# Fitting a nanobody to an aldolase/citrate lyase family protein

How can one binder satisfy greasy side chains, backbone groups and charges of both signs at once? That is the problem at this site on an aldolase/citrate lyase family protein from Trebonia sp., where leucines and valines lie among acidic residues and arginines.

Target sequence, possibly a single domain: MDSEYRPRRTCMSVPASSERFLAKARELAADEVMLDLEDSVAPAAKDTARDLAVGALKAGGWDGRLVAVRINGASTPWAYKDVIAVVEGAPGAVDSLVLPKVTSPSAVSWLDLLLGQAEQVAGLPPGA

Starting nanobody: QVKLEESGGGSVQAGGSLRLSCAASGHLRSIYKMGWFRQVPGKEREGVARINTVTGSTWYADSVRDRFTISQDNAKNTVYLQMNSLKLEDTAIYYCTLWYLTVSTEPEPNEVWGQGTQVTVSS

This is the structural model for those sequences.
Amino acid sequence: MDSEYRPRRTCMSVPASSERFLAKARELAADEVMLDLEDSVAPAAKDTARDLAVGALKAGGWDGRLVAVRINGASTPWAYKDVIAVVEGAPGAVDSLVLPKVTSPSAVSWLDLLLGQAEQVAGLPPGA
Amino acid sequence: QVKLEESGGGSVQAGGSLRLSCAASGHLRSIYKMGWFRQVPGKEREGVARINTVTGSTWYADSVRDRFTISQDNAKNTVYLQMNSLKLEDTAIYYCTLWYLTVSTEPEPNEVWGQGTQVTVSS
Repeated sequence: MDSEYRPRRTCMSVPASSERFLAKARELAADEVMLDLEDSVAPAAKDTARDLAVGALKAGGWDGRLVAVRINGASTPWAYKDVIAVVEGAPGAVDSLVLPKVTSPSAVSWLDLLLGQAEQVAGLPPGA
Repeated sequence: QVKLEESGGGSVQAGGSLRLSCAASGHLRSIYKMGWFRQVPGKEREGVARINTVTGSTWYADSVRDRFTISQDNAKNTVYLQMNSLKLEDTAIYYCTLWYLTVSTEPEPNEVWGQGTQVTVSS
């Protein structure tokens, strides 16, 4: 139990639908930032928030911190798009994908498989 | 699972150089990041450098910027930390780390840690 020390992490959540909050998030002193596509984002803004989050991740400025993205729930039509867009659009920029409102382990397993497939695509070098 | 093997540590006089290596093996994901932390006894671990092995983007702690360089050899799944102009304050155990992405219910990254390699800088 005490053979490896793991530092405690502070995590600040920001709604990805807001360019202002996304810009501000780069200035936060927290050890980890979570870009939220889920509870803080209205249904009509889900597609826009996804695009804004990917753009912010591609632009950089997150180095030295851990970055999480909370995707939409597995039973929603946005979840698979969230995974694909983040992983393929900003490969290696995100350290964790948070799945909200889990009611079954199968949802986690399914999205982990999708993640693996998206990573295979995103990991190929150009012209490979 | 994934194993990390560090090498290249040792003793050097202040102003000298050392090069650390870390080879990743086992069941590697297609996308991962690698980097280095260090720990002085009695203090918390601090990040030193990180590289995104897909994009090549790097990060350095302010205390080592312009003196340390992280680089990679993707064919060998290996990263290097070139440490120049070493100072007494750089004396620490250096840990190689690897991060990969998973889906989880909490914002907690998956981290793999090496056993650590001692770097000692003397005057």

All structures and binding outcomes here come from computation, not experiment. Numbering runs sequentially along each chain, without an antibody scheme. Every edit is to the binder, whose binding loops are CDR1, CDR2 and CDR3. Each candidate is built from and compared with the baseline, the best design so far.

## Asparagine 52 to glycine, valine 103 to proline

In CDR2, Asn52 hydrogen-bonds to the target backbone at Pro91 and Gly92. In CDR3, Val103 rests against target Leu97, Leu99, Leu111 and Leu115. Is the edited binder expected to be weaker or stronger?

Prediction: Much weaker, with no reliable bound structure. Glycine cannot make side-chain hydrogen bonds and proline may distort CDR3, so either could be responsible.

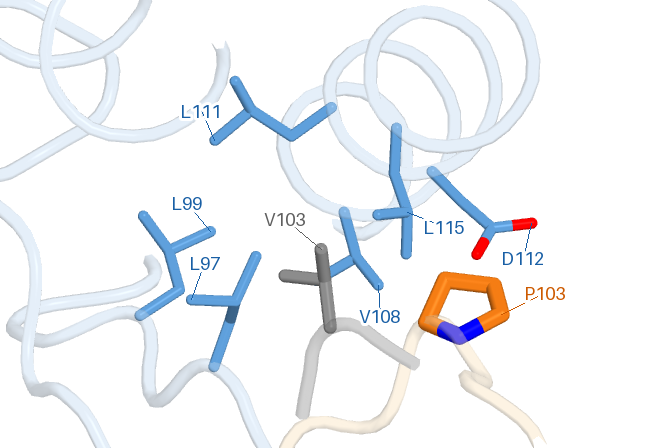
Valine 103 to proline, overlaid on the earlier pose, with the old side chain gray, the new one orange and target residues, including Leu97 and Leu111, blue. Here and below, any dashes link polar atoms that lie close in one sampled model; the text counts only contacts that most of the models share.

## Isoleucine 31 to asparagine, tryptophan 59 to arginine, leucine 101 to threonine

Ile31 in CDR1 touches target Pro91 and Glu119, Trp59 in CDR2 meets target Asp63 and Gly64, and Leu101 in CDR3 covers target Val94 through Leu97 and Leu115. Do these edits improve modelled binding?

Prediction: No, a large regression. The binder cannot be placed with confidence, perhaps because too much nonpolar surface disappears.

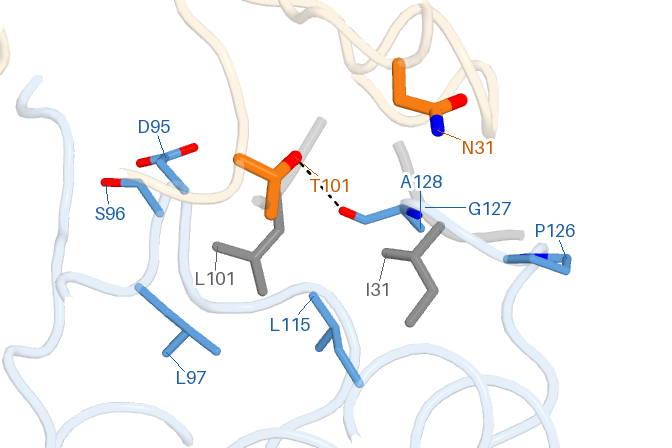
Leucine 101 to threonine and isoleucine 31 to asparagine, with target Asp95, Leu97 and Leu115.

## Serine 104 to threonine, glutamate 108 to threonine

In CDR3, Ser104 pairs backbone to backbone with target Leu97 and Leu99, while Glu108 grazes target Glu32 and Ser96. Do the edits leave predicted binding intact?

Prediction: Yes, and they improve it, making this the baseline. Thr104 keeps the pairing, and Thr108 only brushes target Ser96. Removing a negative charge near target Glu32 may help, as may threonine's preference for extended backbones.

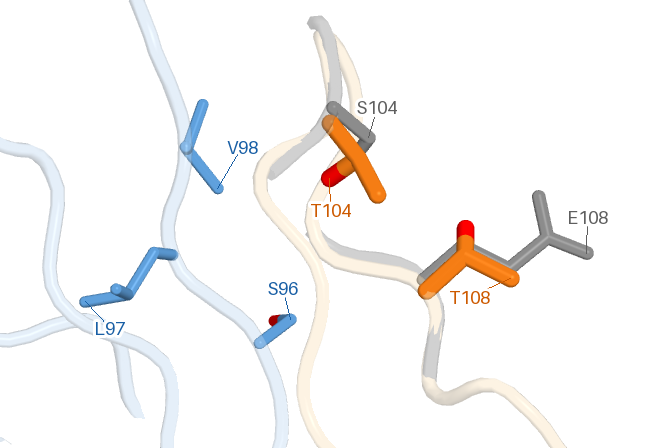
Serine 104 and glutamate 108 to threonine, with target Ser96, Leu97 and Val98.

## Tryptophan 59 to arginine, asparagine 110 to tyrosine

Trp59 lies against target Asp63 and Gly64, while Asn110 in CDR3 has no lasting partner. Is computed binding weaker or stronger?

Prediction: Weaker. Arg59 keeps only target Gly64, and Tyr110 finds nothing to hold. Losing the broad tryptophan ring plausibly costs packing.

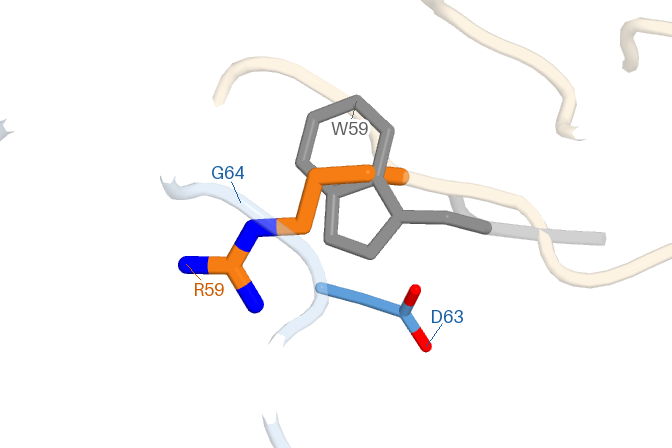
Tryptophan 59 to arginine, with target Asp63 and Gly64.

## Asparagine 110 to tyrosine, glutamate 111 to leucine

Asn110 is unengaged, while its neighbour Glu111 forms salt bridges with target Arg6 and Arg9. Is this candidate a predicted improvement?

Prediction: Yes, and both edits carry forward. Tyr110 now lies against target Arg6 and hydrogen-bonds to the backbone of target Ser3. Leu111 makes only glancing contact, and binder Arg45 engages target Tyr5. This hold on the target's N-terminal segment seems to outweigh the lost salt bridges.

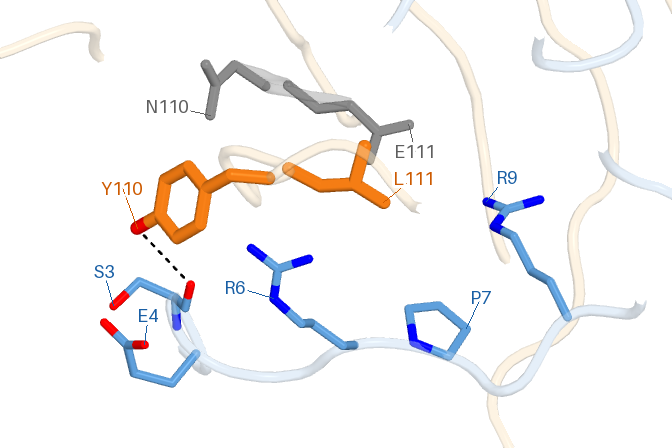
Glutamate 111 to leucine and asparagine 110 to tyrosine, with target Ser3, Arg6 and Arg9.

## Tryptophan 59 to arginine, threonine 105 to leucine

Trp59 touches target Gly64, and Thr105 in CDR3 touches target Val102. Does modelled binding survive intact?

Prediction: No, it is greatly impaired. Both new residues keep those partners, so local contacts do not explain the drop. Elsewhere, binder Glu44 loses target Tyr5, and binder Trp99 loses target Leu66.

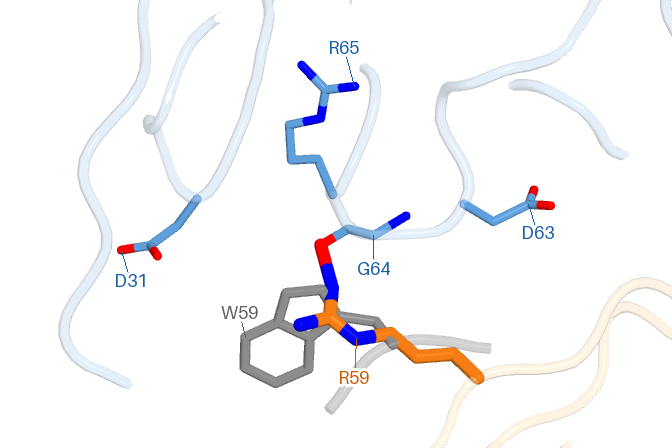
Tryptophan 59 to arginine, with target Asp31, Gly64 and Arg65.

## Arginine 50 to serine, leucine 101 to threonine

Arg50 in CDR2 hydrogen-bonds to the target's Gly64 backbone and touches its Leu66, though close to its positively charged Arg9. Leu101 covers target Val94 through Leu97 and Leu115. Should we expect weaker or stronger binding?

Prediction: Much weaker. Ser50 falls out of contact, and Thr101 bonds to the target's Val94 backbone but covers less of the site. Lost packing probably outweighs any relief from repulsion.

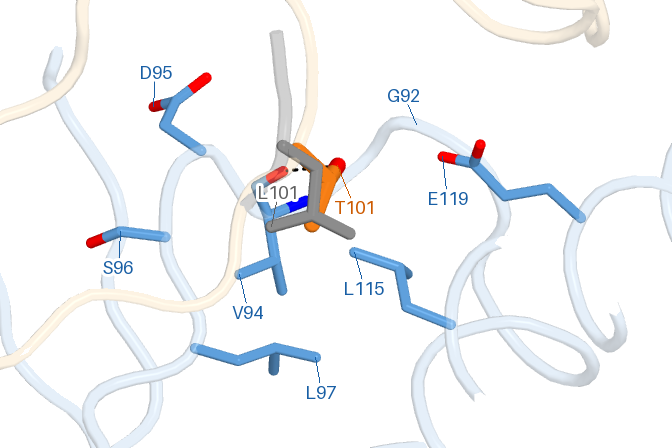
Leucine 101 to threonine, with target Val94, Leu97 and Leu115.

## Asparagine 52 to leucine, threonine 105 to isoleucine

Asn52 hydrogen-bonds to the target's Gly92 backbone, and Thr105 meets target Val102. Do greasier residues here improve computed binding?

Prediction: No, it falls sharply. Both still touch their partners, but leucine cannot supply the hydrogen bond, and contacts with target Tyr5 are lost. Either loss may contribute.

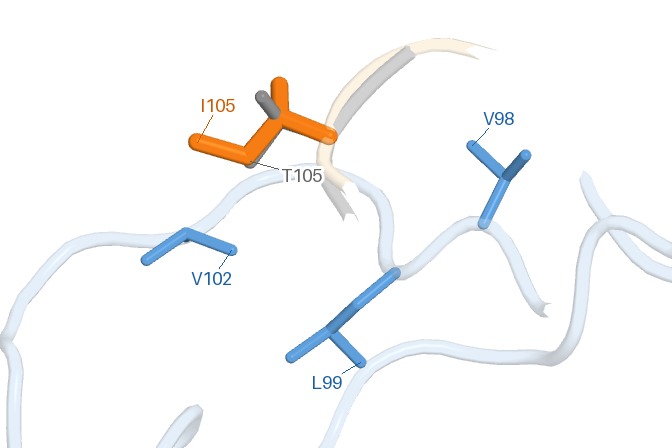
Threonine 105 to isoleucine, with target Val98, Leu99 and Val102.

## Arginine 50 to serine, threonine 104 to asparagine

Arg50 holds target Gly64 and Leu66, while Thr104 pairs with target Leu97 and Leu99. Is predicted binding preserved?

Prediction: No, it suffers badly. Asn104 keeps the pairing and adds a hydrogen bond to target Ser96, whereas Ser50 has no stable partner. That suggests the missing arginine matters, without isolating it.

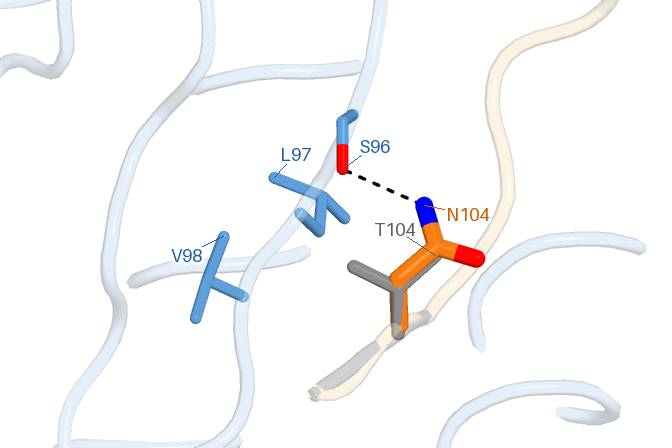
Threonine 104 to asparagine, with target Ser96, Leu97 and Val98.

## Leucine 101 to asparagine, leucine 111 to glutamate

Leu101 sits among target Val94, Leu97 and Leu115, while Leu111 skims target Ser3, Pro7 and Arg9. Is modelled binding weaker or stronger?

Prediction: Far weaker, and no dependable complex emerges. Earlier baselines accommodate Glu111, so a polar amide at the greasy position 101 is the likelier cause.

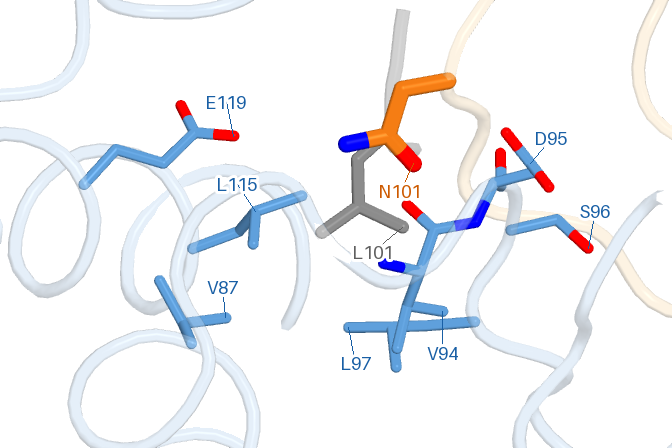
Leucine 101 to asparagine, with target Val94, Leu97 and Leu115.

## Serine 57 to alanine, glutamate 106 to glycine

Ser57 in CDR2 just reaches target Gly64, and Glu106 in CDR3 brushes target Arg6, Ser96 and Val98. Does trimming them improve expected binding?

Prediction: No, a large regression. Ala57 loses touch, and Gly106 grazes only target Val98. Such faint contacts explain little, although glycine may loosen the loop.

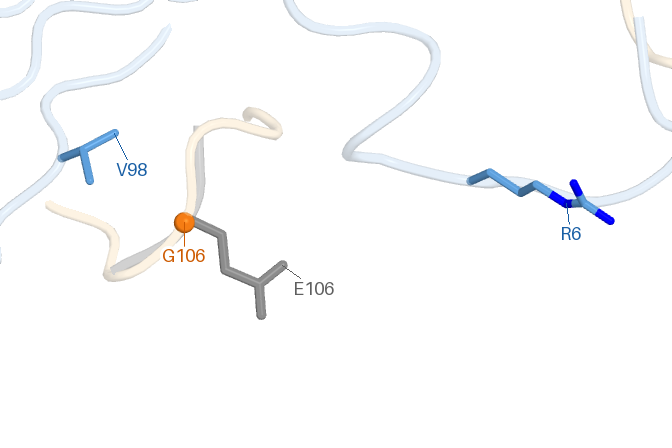
Glutamate 106 to glycine, with target Arg6 and Val98.

## Glutamate 106 to tyrosine, threonine 108 to glutamate, tyrosine 110 to asparagine

Glu106 is only lightly engaged, Thr108 hydrogen-bonds to target Arg6 and Glu32, and Tyr110 holds target Ser3 and Arg6. Does computed binding stay intact?

Prediction: No, it is severely impaired. Tyr106 and Glu108 make marginal contacts, and Asn110 no lasting one. A looser hold on the target's N-terminal segment and renewed repulsion from its Glu32 are plausible reasons.

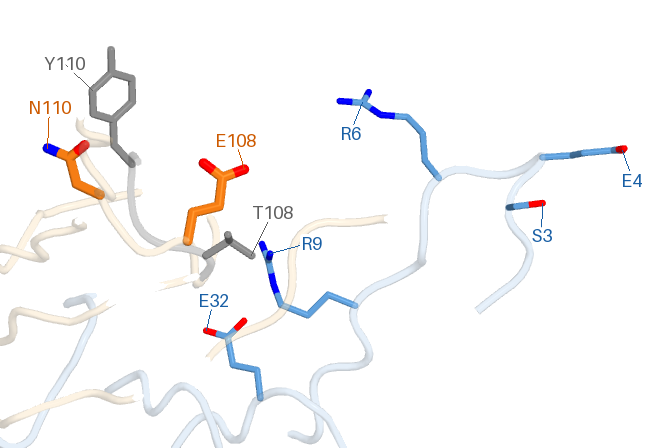
Threonine 108 to glutamate and tyrosine 110 to asparagine, with target Ser3, Arg6 and Glu32.

## Isoleucine 31 to threonine, tryptophan 59 to arginine, threonine 105 to leucine

Ile31 now only grazes target Gly92 and Glu119. Trp59 rests on target Gly64, and Thr105 on target Val102. Is this binder expected to be weaker or stronger?

Prediction: Stronger, and it becomes the baseline. Thr31 hydrogen-bonds to target Glu119, and Leu105 keeps target Val102. Arg59 bonds to the target's Asp63 backbone and, like binder Arg50, forms a salt bridge with target Asp31, despite target Arg65 nearby.

Without Thr31, the other two edits fare far worse on the same baseline, so threonine makes the difference in this combination. Its hydrogen bond may settle the binder where the arginines can reach target Asp31.

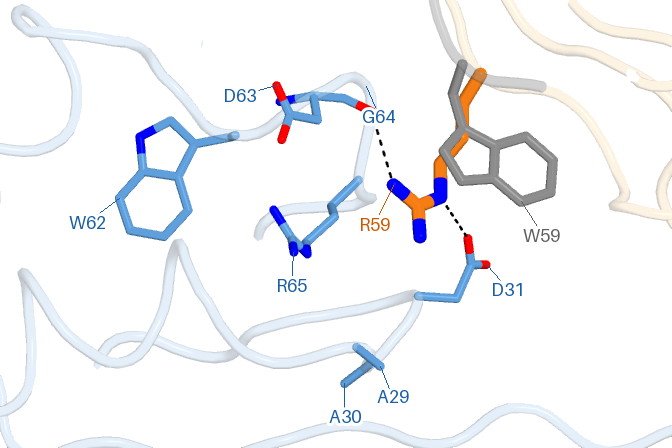
Tryptophan 59 to arginine, with target Asp31, Asp63, Gly64 and Arg65.

## Tyrosine 100 to alanine, threonine 102 to alanine

In CDR3, Tyr100 skims target Asp95, and Thr102 pairs with the backbone of target Leu97. Do alanines improve modelled binding?

Prediction: No, it drops steeply. Both contacts persist, but binder Lys33 and Arg50 lose bonds to the target. The original side chains may therefore support the loop's shape.

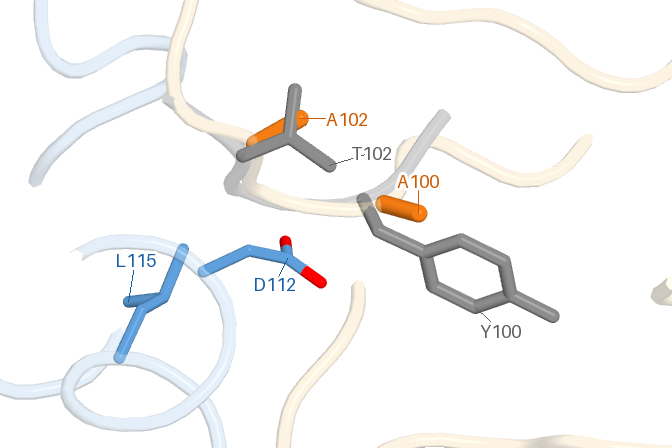
Threonine 102 and tyrosine 100 to alanine, with target Asp112 and Leu115.

## Serine 57 to leucine, threonine 104 to serine, threonine 108 to alanine

Ser57 brushes target Gly64, Thr104 lies along target Ser96, Leu97 and Leu99, and Thr108 touches target Arg9 and hydrogen-bonds to target Glu32. Does predicted binding hold up?

Prediction: No, it is far poorer, with no trustworthy placement of the binder. Losing the Thr108 hydroxyl may matter, but so may added bulk at 57 or flexibility at 104.

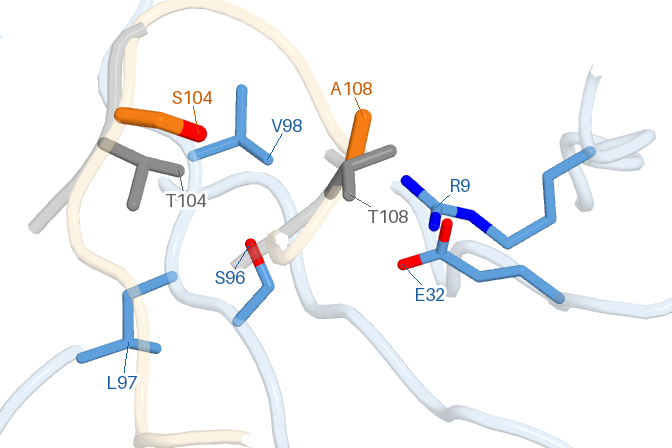
Threonine 104 to serine and threonine 108 to alanine, with target Arg9, Glu32 and Ser96.

## Lysine 33 to tyrosine, leucine 101 to valine

Lys33 in CDR1 forms a salt bridge with target Asp95 and bonds to the target's Val94 backbone. Leu101 covers the same stretch. Is computed binding weaker or stronger?

Prediction: Much weaker, and the bound arrangement is uncertain. Tyrosine lacks the positive charge and valine has less reach, so both could undermine this patch.

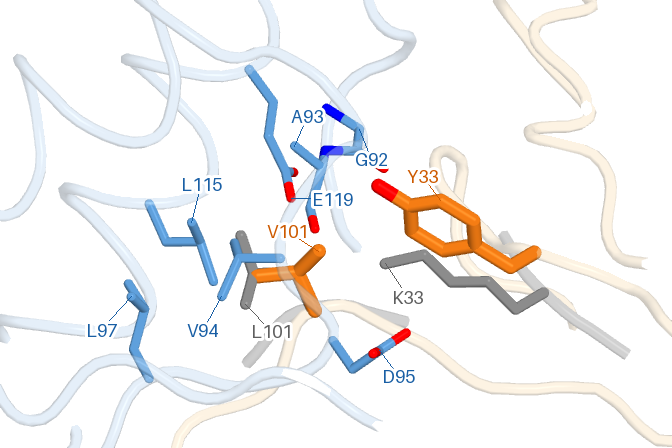
Leucine 101 to valine and lysine 33 to tyrosine, with target Val94, Asp95 and Leu115.

## Arginine 59 to phenylalanine, proline 107 to asparagine

Arg59 engages target Asp31 and Asp63 through Arg65, while Pro107 in CDR3 nestles against target Cys11 and Val98. Is this candidate a predicted improvement?

Prediction: No, a large regression. Phe59 touches target Asp63 and Gly64 but forms no salt bridge. Asn107 keeps a backbone bond to target Ser96 without proline's packing. These losses, along with lost contacts at binder Arg50, probably add up.

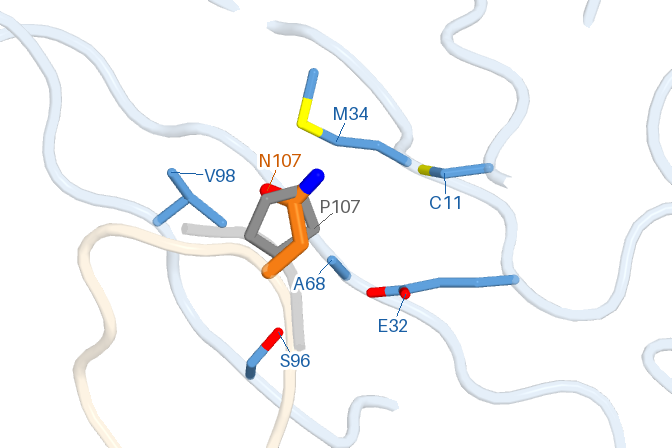
Proline 107 to asparagine, with target Cys11, Ser96 and Val98.

## Arginine 59 to tryptophan, threonine 108 to glycine, leucine 111 to glutamine

Arg59 pairs with target Asp31, Thr108 meets target Arg9 and Glu32, and Leu111 now has no regular partner. Do these edits leave modelled binding intact?

Prediction: No, they impair it. Trp59 rests on target Asp63 and Gly64, Gly108 makes backbone bonds to target Glu32 and Ser96, and Gln111 bonds to target Arg9. Apparently these do not repay the lost salt bridges to target Asp31.

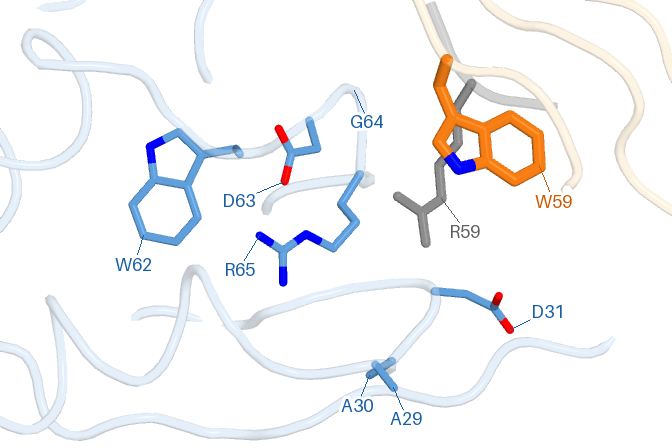
Arginine 59 to tryptophan, with target Asp31, Asp63 and Gly64.

## What does this target want from a binder?

The best design is the baseline that introduces Thr31, Arg59 and Leu105 while inheriting Thr104, Thr108, Tyr110 and Leu111. Its interface is confidently modelled, and its predicted binding is far better than the starting nanobody's.

Final sequence: QVKLEESGGGSVQAGGSLRLSCAASGHLRSTYKMGWFRQVPGKEREGVARINTVTGSTRYADSVRDRFTISQDNAKNTVYLQMNSLKLEDTAIYYCTLWYLTVTLEPTPYLVWGQGTQVTVSS

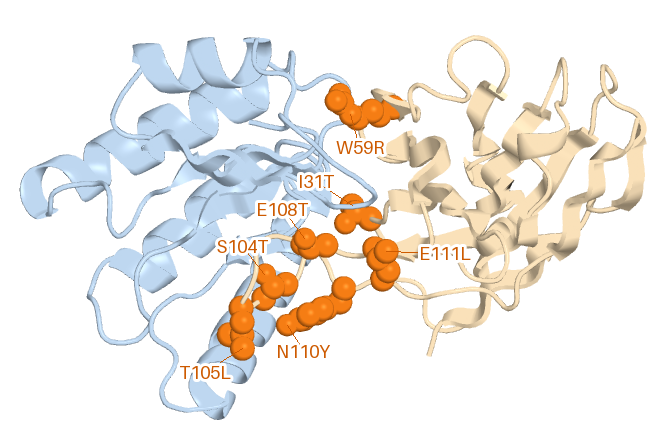
The whole final complex, with the target pale blue, the binder pale orange and side chains that differ from the start as orange spheres.

The predictions favor a CDR3 whose backbone at 102 and 104 pairs with target Leu97 and Leu99. Nonpolar side chains surround that pairing: Leu101 against target Val94, Leu97 and Leu115, Val103 against target Leu99 and Leu111, and Pro107 against target Cys11 and Val98.

Around this core, they favor matched polar groups. Lys33 meets target Asp95, Arg50 and Arg59 meet target Asp31, and Asn52 bonds to the target's Gly92 backbone. Small hydroxyl side chains at 31 and 108 suit target Glu119 and Glu32, respectively. Context matters, since Arg59 features in a gain only alongside Thr31, and Tyr110 only alongside Leu111.

The predictions disfavor smaller or polar residues at 101, proline at 103, glutamate at 108, and removal of the polar contacts at 33, 50 and 52. They also caution against trimming CDR3 side chains that look idle. Because the edits arrive in groups, most of these single-position preferences remain inferences.